Designing a minibinder for a Rhodobacterales peroxiredoxin

The target is a peroxiredoxin from Rhodobacterales, possibly a single domain of it: MNSIIKTGLIAAAIAMPAHAEPNPKLLTIVTSADPQIQLMAMVLTANAVAKGAEARVLLCGPAGDMALEDGPESVWAPQPPMKASSQGMLLNLMARSAVKVQVCAIYLPGKGSDASVLLQGVTAAAPDAMAAEIVDSRTTVLTF

The starting binder is: SLEEIVFELARMVKNGEITDIEFAEYISSLPEGEKQEFMEVAEKNKDNKILYRVAARVEPFPQ

Backbone model:
């Protein structure tokens, strides 16, 4: 009864499941009022999405203006060397990808406005939901 | 003409009758030649924020 050569058991233990890892998660946090920094945040997010990332965009402080229907020229005017603006790329991301776009919870109160001033598809983020995204070990956080 | 339809849809968005998402969906459903015509109208009317937002939603995703 010494055919308990456990070699077969070891071979079964190294038969790894061939499942792909989940897509990487990206949280792009934009705080800058600078239109070139805002545009670069969108360019990097768009490129990450093209590489399969599950991306979210969180707009805080002056960068919340990127989400206004009636925002300052800095968010919708084209920036060199591109024909695109930060808001233009934001709109395209929402329309052509699964990217979710949110403003920080205090943005609308700080403006004295309600959600009706925001671009269609943009919501206010709950701080606890954003904290959960930030601490998720799968999430890369970029801040601009 | 497509241009006349485009300006009527923009008026409807301004009046709250449709959303700019709905406008963009209509444009996206058009043949490529008519989508290109829309993009030209939007380019000629850069100060029209409704056309700007719809054009941005319709543009191909950058690759």
């Amino acid at each position: 009864m010494n055919s308990i050569i456990k070699t077969g058991l070891i071979a079964a233990a190294i038969a790894m499941p061939a499942h792909a890892e989940p897509n990487p998660k990206l949280l792009t946090i934009v705080t800058s009022a600078d239109p070139q920094i805002q545009l670069m945040a969108m360019v990097l997010t768009a490129n990450a999405v093209a590489k399969g990332a599950e991306a979210r965009v969180l707009l805080c402080g002056p960068a919340g203006d990127m989400a206004l229907e009636d925002g300052p020229e800095s968010v919708w005017a084209p920036q060199p060397p591109m024909k695109a603006s930060s808001q233009g790329m934001l709109l395209n991301l929402m329309a052509r990808s699964a990217v979710k776009v949110q403003v920080c919870a205090i943005y609308l109160p700080g403006k004295g406005s309600d959600a009706s001033v925001l671009l269609q598809g943009v919501t206010a983020a709950a701080p606890d939901a954003m904290a959960a995204e930030i601490v998720d070990s799968r999430t890369t956080v970029l801040t601009f | 003409s497509l241009e006349e339809i485009v300006f009527e849809l923009a008026r409807m968005v301004k009046n709250g009758e449709i959303t700019d998402i709905e406008f963009a969906e209509y444009i996206s459903s058009l043949p490529e030649g008519e989508k290109q015509e829309f993009m030209e109208v939007a380019e000629k009317n850069k100060d029209n924020k409704i056309l700007y937002r719809v054009a941005a939603r319709v543009e191909p995703f950058p690759q």

All structures and binding changes here are computed predictions, not measurements.

Problem. The starting binder is the current lead. With leucine in place of its Lys49 and lysine in place of Val58, is it expected to keep, gain or lose binding?

Solution. It is likely to lose a great deal. In the lead's fourth helix, Lys49 forms a salt bridge with target Asp70 and rests against target Trp76, while the Val58 backbone hydrogen-bonds to target Arg96. Leucine cannot pair with an acid, and the new lysine may repel Arg96. The variant has no reliable modelled placement, so either could be responsible.

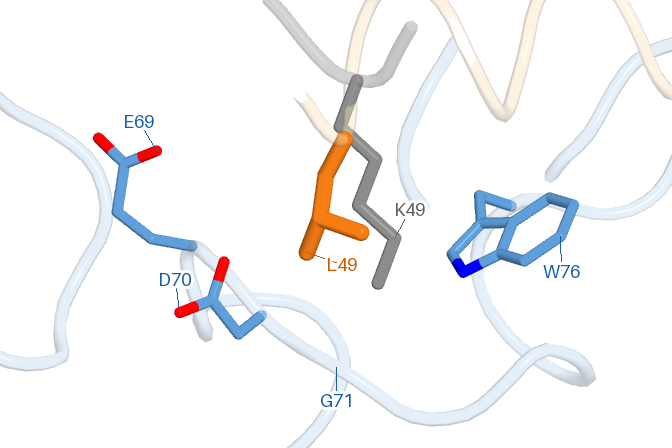
Leucine in place of Lys49 near target Asp70 and Trp76, with the old side chain gray, the new one orange and target residues blue. In every panel, a dashed line is a polar contact in that particular model; a bond that most other predictions lack is treated as absent in the text.

Problem. With glutamine in place of Tyr52 and valine in place of Ala56, does the binder retain less predicted affinity than the current lead?

Solution. Yes, far less. On the same helix, Tyr52 lies against target Trp76 and hydrogen-bonds to target Ser85 and the Gly88 backbone. Ala56 fits against the target's Gly88 and Leu91. Glutamine gives up the ring, and branched valine may crowd a spot suited to a methyl group, though the new contacts are uncertain.

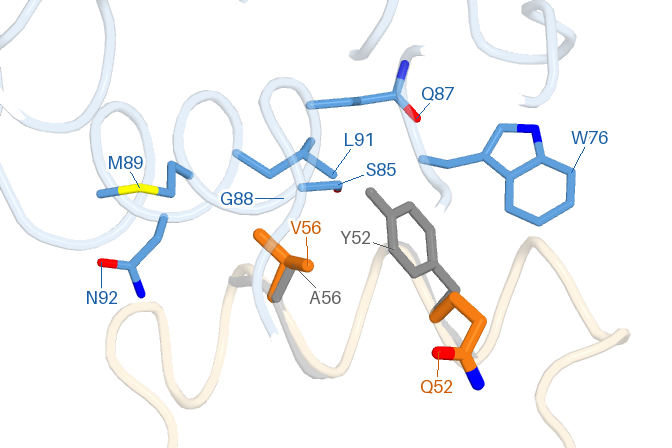
Glutamine in place of Tyr52 and valine in place of Ala56, overlaid on the lead's pose near target Trp76, Gly88 and Leu91.

Problem. Is the version with asparagine in place of Lys49 and phenylalanine in place of Tyr52 predicted to bind better than the current lead?

Solution. No, it is predicted to bind more poorly. Asparagine is too short and neutral to reproduce the salt bridge to target Asp70. Phenylalanine keeps the ring but lacks tyrosine's hydrogen-bonding hydroxyl. No dependable complex emerges, and this step cannot separate the two effects.

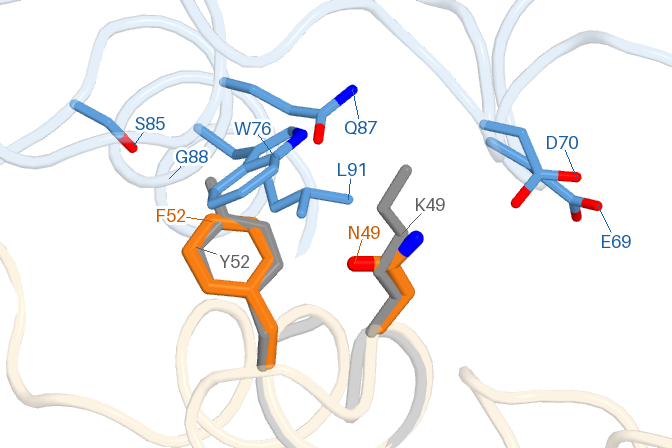
Asparagine in place of Lys49 and phenylalanine in place of Tyr52, near target Asp70, Trp76 and Ser85.

Problem. Up, down or flat: how does arginine in place of Tyr52 affect predicted binding?

Solution. Roughly flat. Arginine still lies against target Trp76, although the hydrogen bonds to the target's Ser85 and Gly88 disappear and binder Lys49 loses its own contact with Trp76. This suggests that those hydrogen bonds are dispensable if a broad side chain covers the tryptophan. The lead keeps its tyrosine.

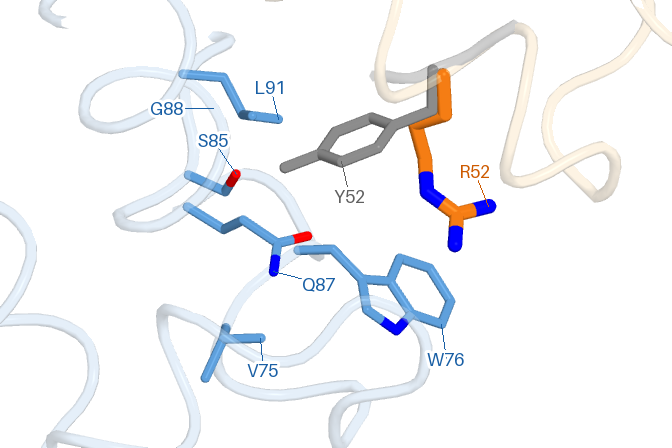
Arginine in place of Tyr52, near target Trp76, Ser85 and Gly88.

Problem. Should serine in place of Arg53, with tyrosine in place of Glu59, keep, gain or lose binding?

Solution. A large loss is likely. Arg53, in the fourth helix, lies against the target's Glu69 and Leu91, a reach serine cannot match. Glu59, in the tail after that helix, hydrogen-bonds through its backbone to the target's Asn92 and Arg96. Tyrosine could keep such bonds but removes a negative charge near Arg96. Where this variant would sit is unclear.

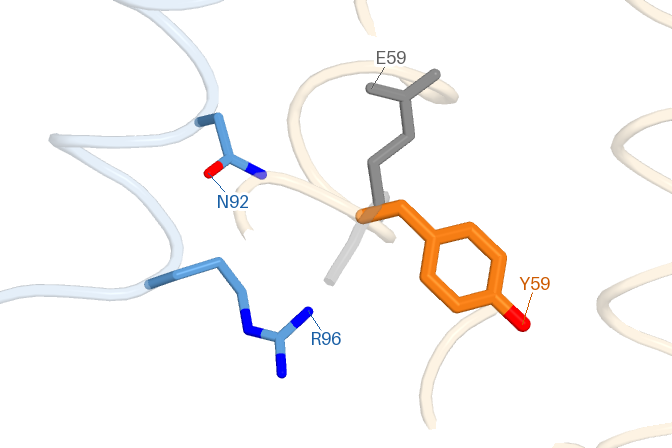
Tyrosine in place of Glu59, overlaid on the lead's pose near target Asn92 and Arg96.

Problem. Does tyrosine in place of Arg53, with serine in place of Arg57, leave less predicted affinity than the current lead has?

Solution. Yes, much less. One helical turn beyond Arg53, Arg57 leans on the target's Leu91 and Ala95 and hydrogen-bonds to its Gln120 backbone. The two arginines thus share Leu91. No trustworthy arrangement is found without them, perhaps because neither a rigid ring nor a short serine supplies a long stem with a charged tip.

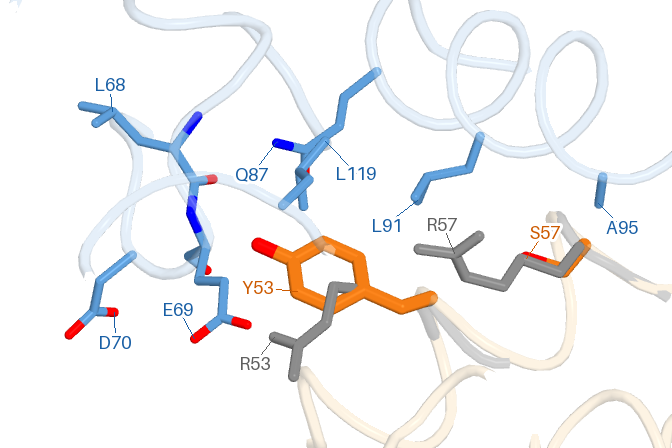
Tyrosine in place of Arg53 and serine in place of Arg57, overlaid on the lead's pose near target Glu69, Leu91 and Ala95.

Problem. Do aspartate in place of Arg53 and tyrosine in place of Arg57 make a better predicted binder?

Solution. No, a far poorer one. Aspartate would bring a negative charge toward target Glu69, and tyrosine may be unable to reproduce the hydrogen bond to the target's Gln120 backbone. Both explanations are inferences, since the variant finds no convincing position.

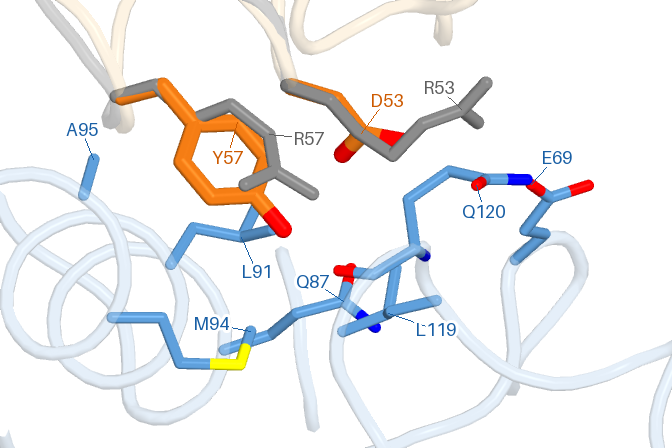
Aspartate in place of Arg53 and tyrosine in place of Arg57, overlaid on the lead's pose near target Glu69, Leu91 and Gln120.

Problem. Does predicted binding go up, go down or stay flat with leucine in place of Glu59 and glycine in place of Pro60?

Solution. Sharply down. The lead's Pro60 only grazes the target's Asn92 and Arg96, so lost contact there explains little. Glycine may loosen the tail that presents backbone groups to those residues, while leucine removes the neighbouring charge. The variant's placement is too uncertain to tell.

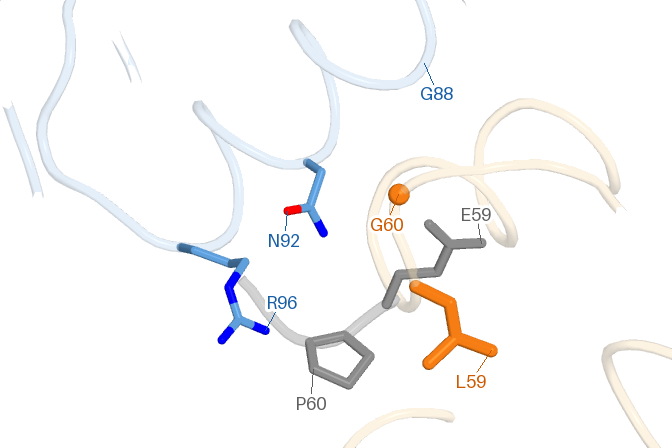
Leucine in place of Glu59 and glycine in place of Pro60, near target Asn92 and Arg96.

Problem. With tyrosine in place of Arg53 and lysine in place of Glu59, is the binder expected to keep, gain or lose binding?

Solution. It is expected to lose heavily, and its position is unresolved. Tyrosine again removes the arginine spanning the target's Glu69 and Leu91, while lysine puts a positive charge near target Arg96. Either could be costly.

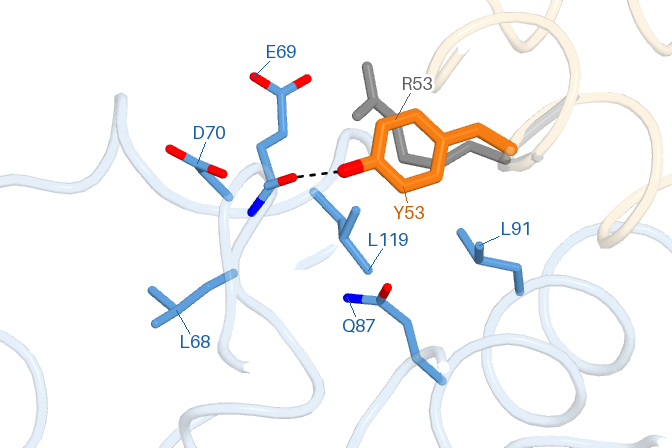
Tyrosine in place of Arg53, near target Glu69 and Leu91.

Problem. Does glutamate in place of Arg53 leave less predicted affinity than the current lead has?

Solution. Yes, far less, with no reliable complex. This mutation stands alone, so it shows that position 53 matters. Repulsion from target Glu69 is plausible, especially as binder Asp20 already sits near that acid. Neutral replacements also appear in weaker variants, so losing arginine's reach to target Leu91 may contribute too.

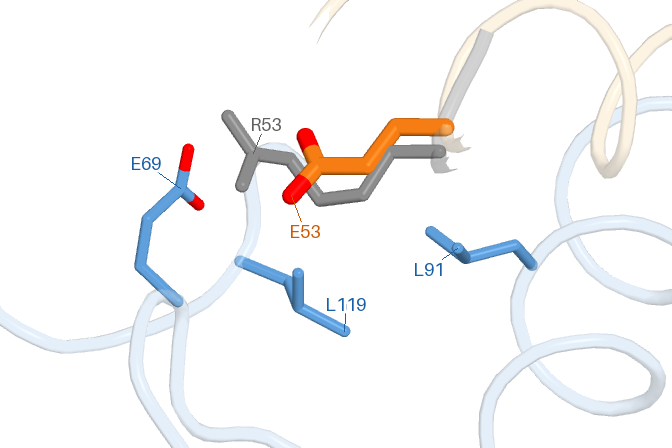
Glutamate in place of Arg53, near target Glu69, Leu91 and Leu119.

Problem. Is the version with histidine in place of Tyr52 and tyrosine in place of Phe61 a better predicted binder than the current lead?

Solution. No, it is poorer. Phe61, in the tail, nestles against the target's Ala46, Leu93 and Arg96. An added hydroxyl may suit that largely nonpolar patch badly, and histidine offers target Trp76 a smaller, more polar ring. Neither idea can be checked without a dependable structure.

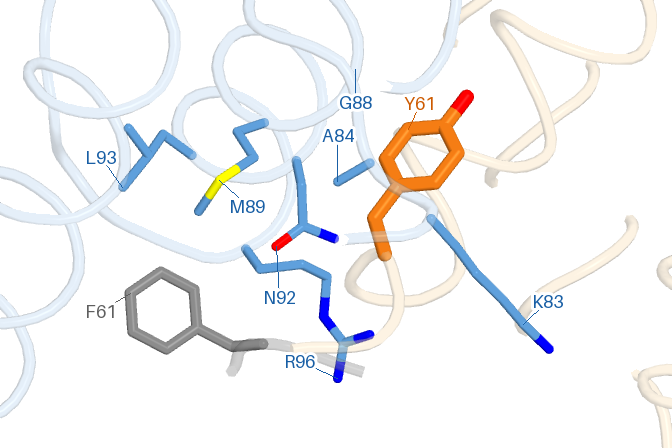
Tyrosine in place of Phe61, overlaid on the lead's pose near target Asn92, Leu93 and Arg96.

Problem. Up, down or flat: what do alanine in place of Arg57 and aspartate in place of Glu59 do to predicted binding?

Solution. Down. Alanine lacks arginine's reach across the target's Leu91 and Ala95 to its Gln120 backbone. Aspartate keeps the charge at position 59 and looks the milder mutation, but neither is tested alone and the new contacts are unknown.

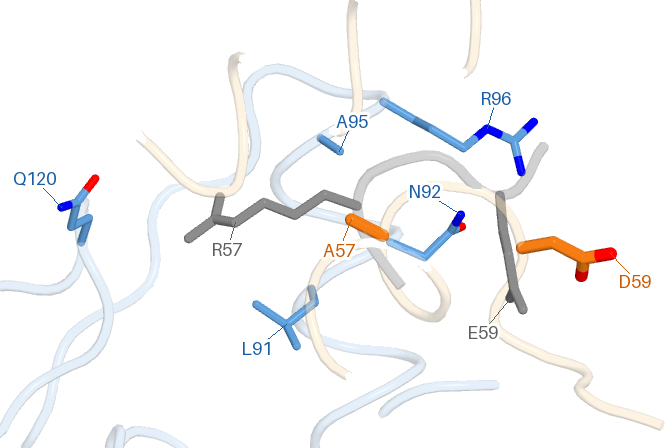
Alanine in place of Arg57 and aspartate in place of Glu59, near target Leu91, Arg96 and Gln120.

Problem. Should prolines in place of both Lys49 and Arg53 keep, gain or lose binding?

Solution. A large loss is likely. Both positive side chains facing the target's Glu69 and Asp70 are gone. Proline also lacks the backbone NH that helices use for hydrogen bonding, so the fourth helix itself may be distorted. The variant has no credible placement.

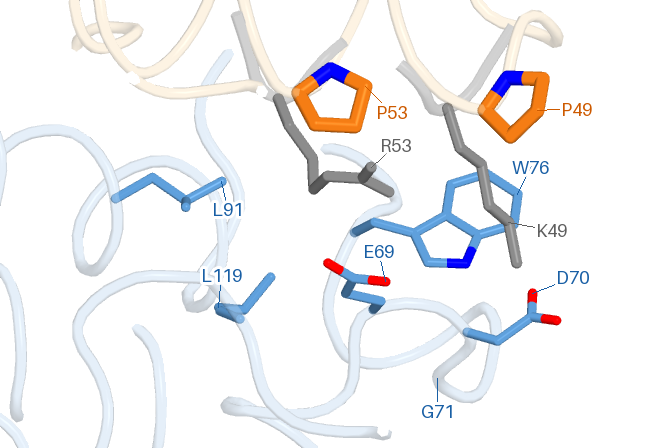
Prolines in place of Lys49 and Arg53, overlaid on the lead's pose near target Glu69, Asp70 and Trp76.

Problem. With asparagine in place of Arg53 and serine in place of Glu59, does the binder retain less predicted affinity?

Solution. Yes, much less, and no clear binding mode appears. Asparagine is polar but probably too short to span the target's Glu69 and Leu91. Serine removes the acid near target Arg96, though its share of the loss is unknown.

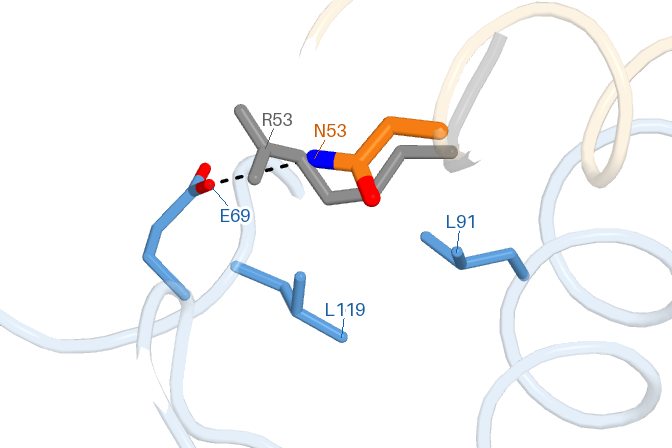
Asparagine in place of Arg53, near target Glu69 and Leu91.

Problem. Does leucine in place of Phe61 make a better predicted binder than the current lead?

Solution. No, a poorer one, whose position is uncertain. Leucine is still hydrophobic, so that property alone seems insufficient. The patch formed by the target's Ala46, Leu93 and Arg96 probably suits the size and flat face of a phenyl ring.

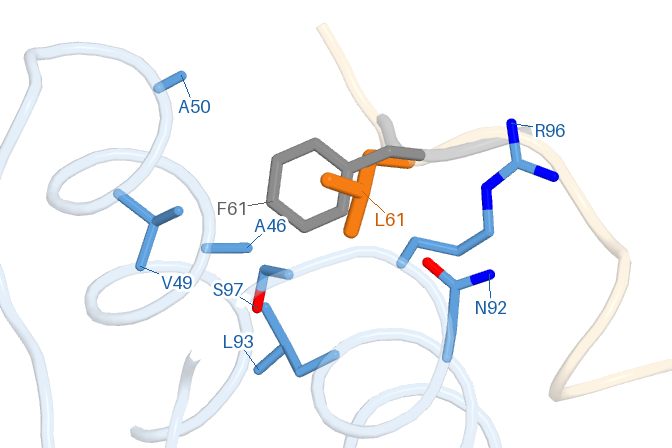
Leucine in place of Phe61, near target Ala46, Leu93 and Arg96.

Problem. Up, down or flat: how does glutamate in place of Lys49 affect predicted binding?

Solution. Steeply down, with no settled complex. The salt-bridge partner of target Asp70 becomes a like charge. Every replacement tried here removes the positive charge and appears in a weaker variant, which suggests that the bridge matters. The starting binder remains the current lead.

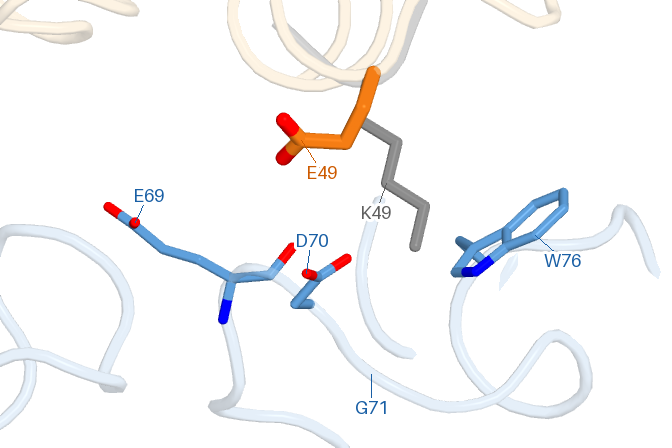
Glutamate in place of Lys49, overlaid on the lead's pose near target Glu69, Asp70 and Trp76.

Problem. With glutamate in place of Ser28 and phenylalanine in place of Tyr52, is the binder expected to keep, gain or lose binding?

Solution. It is likely to gain. Ser28, in the second helix, has no steady contact with the target, whereas Glu28 forms a salt bridge with target Arg96. Phe52 gives up tyrosine's hydrogen bonds but lies against the target's Trp76 and Gln87. The gain belongs to the pair, though it hints that asparagine at position 49 caused the loss when Phe52 appeared earlier. Both mutations pass into the new lead.

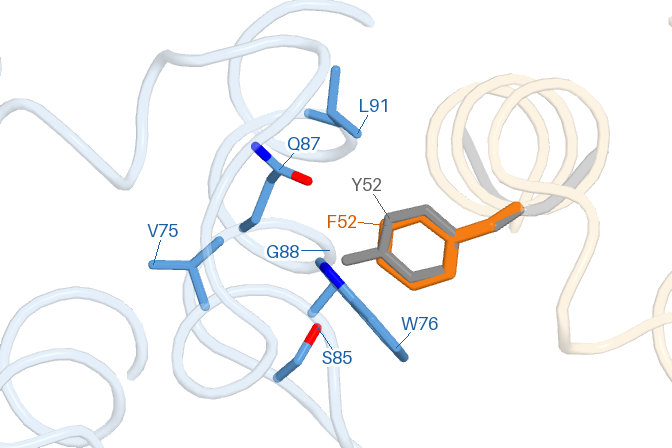
Phenylalanine in place of Tyr52, near target Trp76, Ser85 and Gln87.

Problem. Does glutamine in place of Pro62 leave less predicted affinity than the current lead has?

Solution. No, it is predicted to hold far more. Pro62, in the tail, rests on target Met89. Gln62 instead lies against target Asn92 and hydrogen-bonds to it through the backbone, and binder Pro60 gains a backbone hydrogen bond to Asn92 as well. Removing proline's ring frees a backbone NH and may let the tail settle along the target's helix. The mutation is kept.

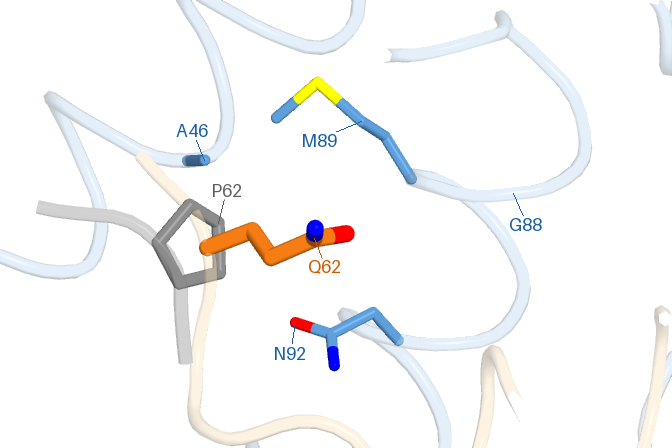
Glutamine in place of Pro62, near target Met89 and Asn92.

The best design overall carries Glu28, Phe52 and Gln62. It is predicted to bind far better than the starting binder, through a confidently modelled interface. Its sequence is: SLEEIVFELARMVKNGEITDIEFAEYIESLPEGEKQEFMEVAEKNKDNKILFRVAARVEPFQQ

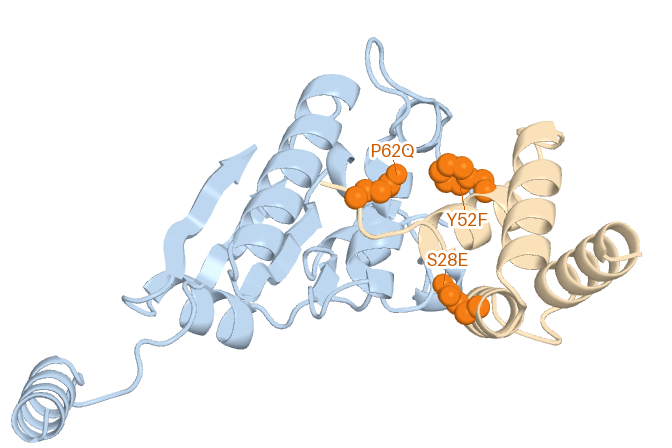
The final complex, with the target pale blue, the binder pale orange and side chains that differ from the start as orange spheres.

The predictions favor a binder that meets the target's acidic Glu69 and Asp70 with long, positive side chains, Lys49 and Arg53. Acids at these positions are best avoided, as are prolines in this helix. Position 52 seems to need a broad side chain against target Trp76, with the hydroxyl optional. Small Ala56 and long Arg57 cover target Leu91 and appear worth keeping, although neither is changed alone.

Around target Arg96, the predictions favor acids at binder positions 28 and 59, on evidence from paired mutations, and phenylalanine over leucine at 61, where the final ring contacts the target's Ala46, Val49, Leu93 and Arg96. They also favor a tail whose backbone can hydrogen-bond repeatedly to target Asn92, keeping Pro60 but using glutamine rather than proline at 62.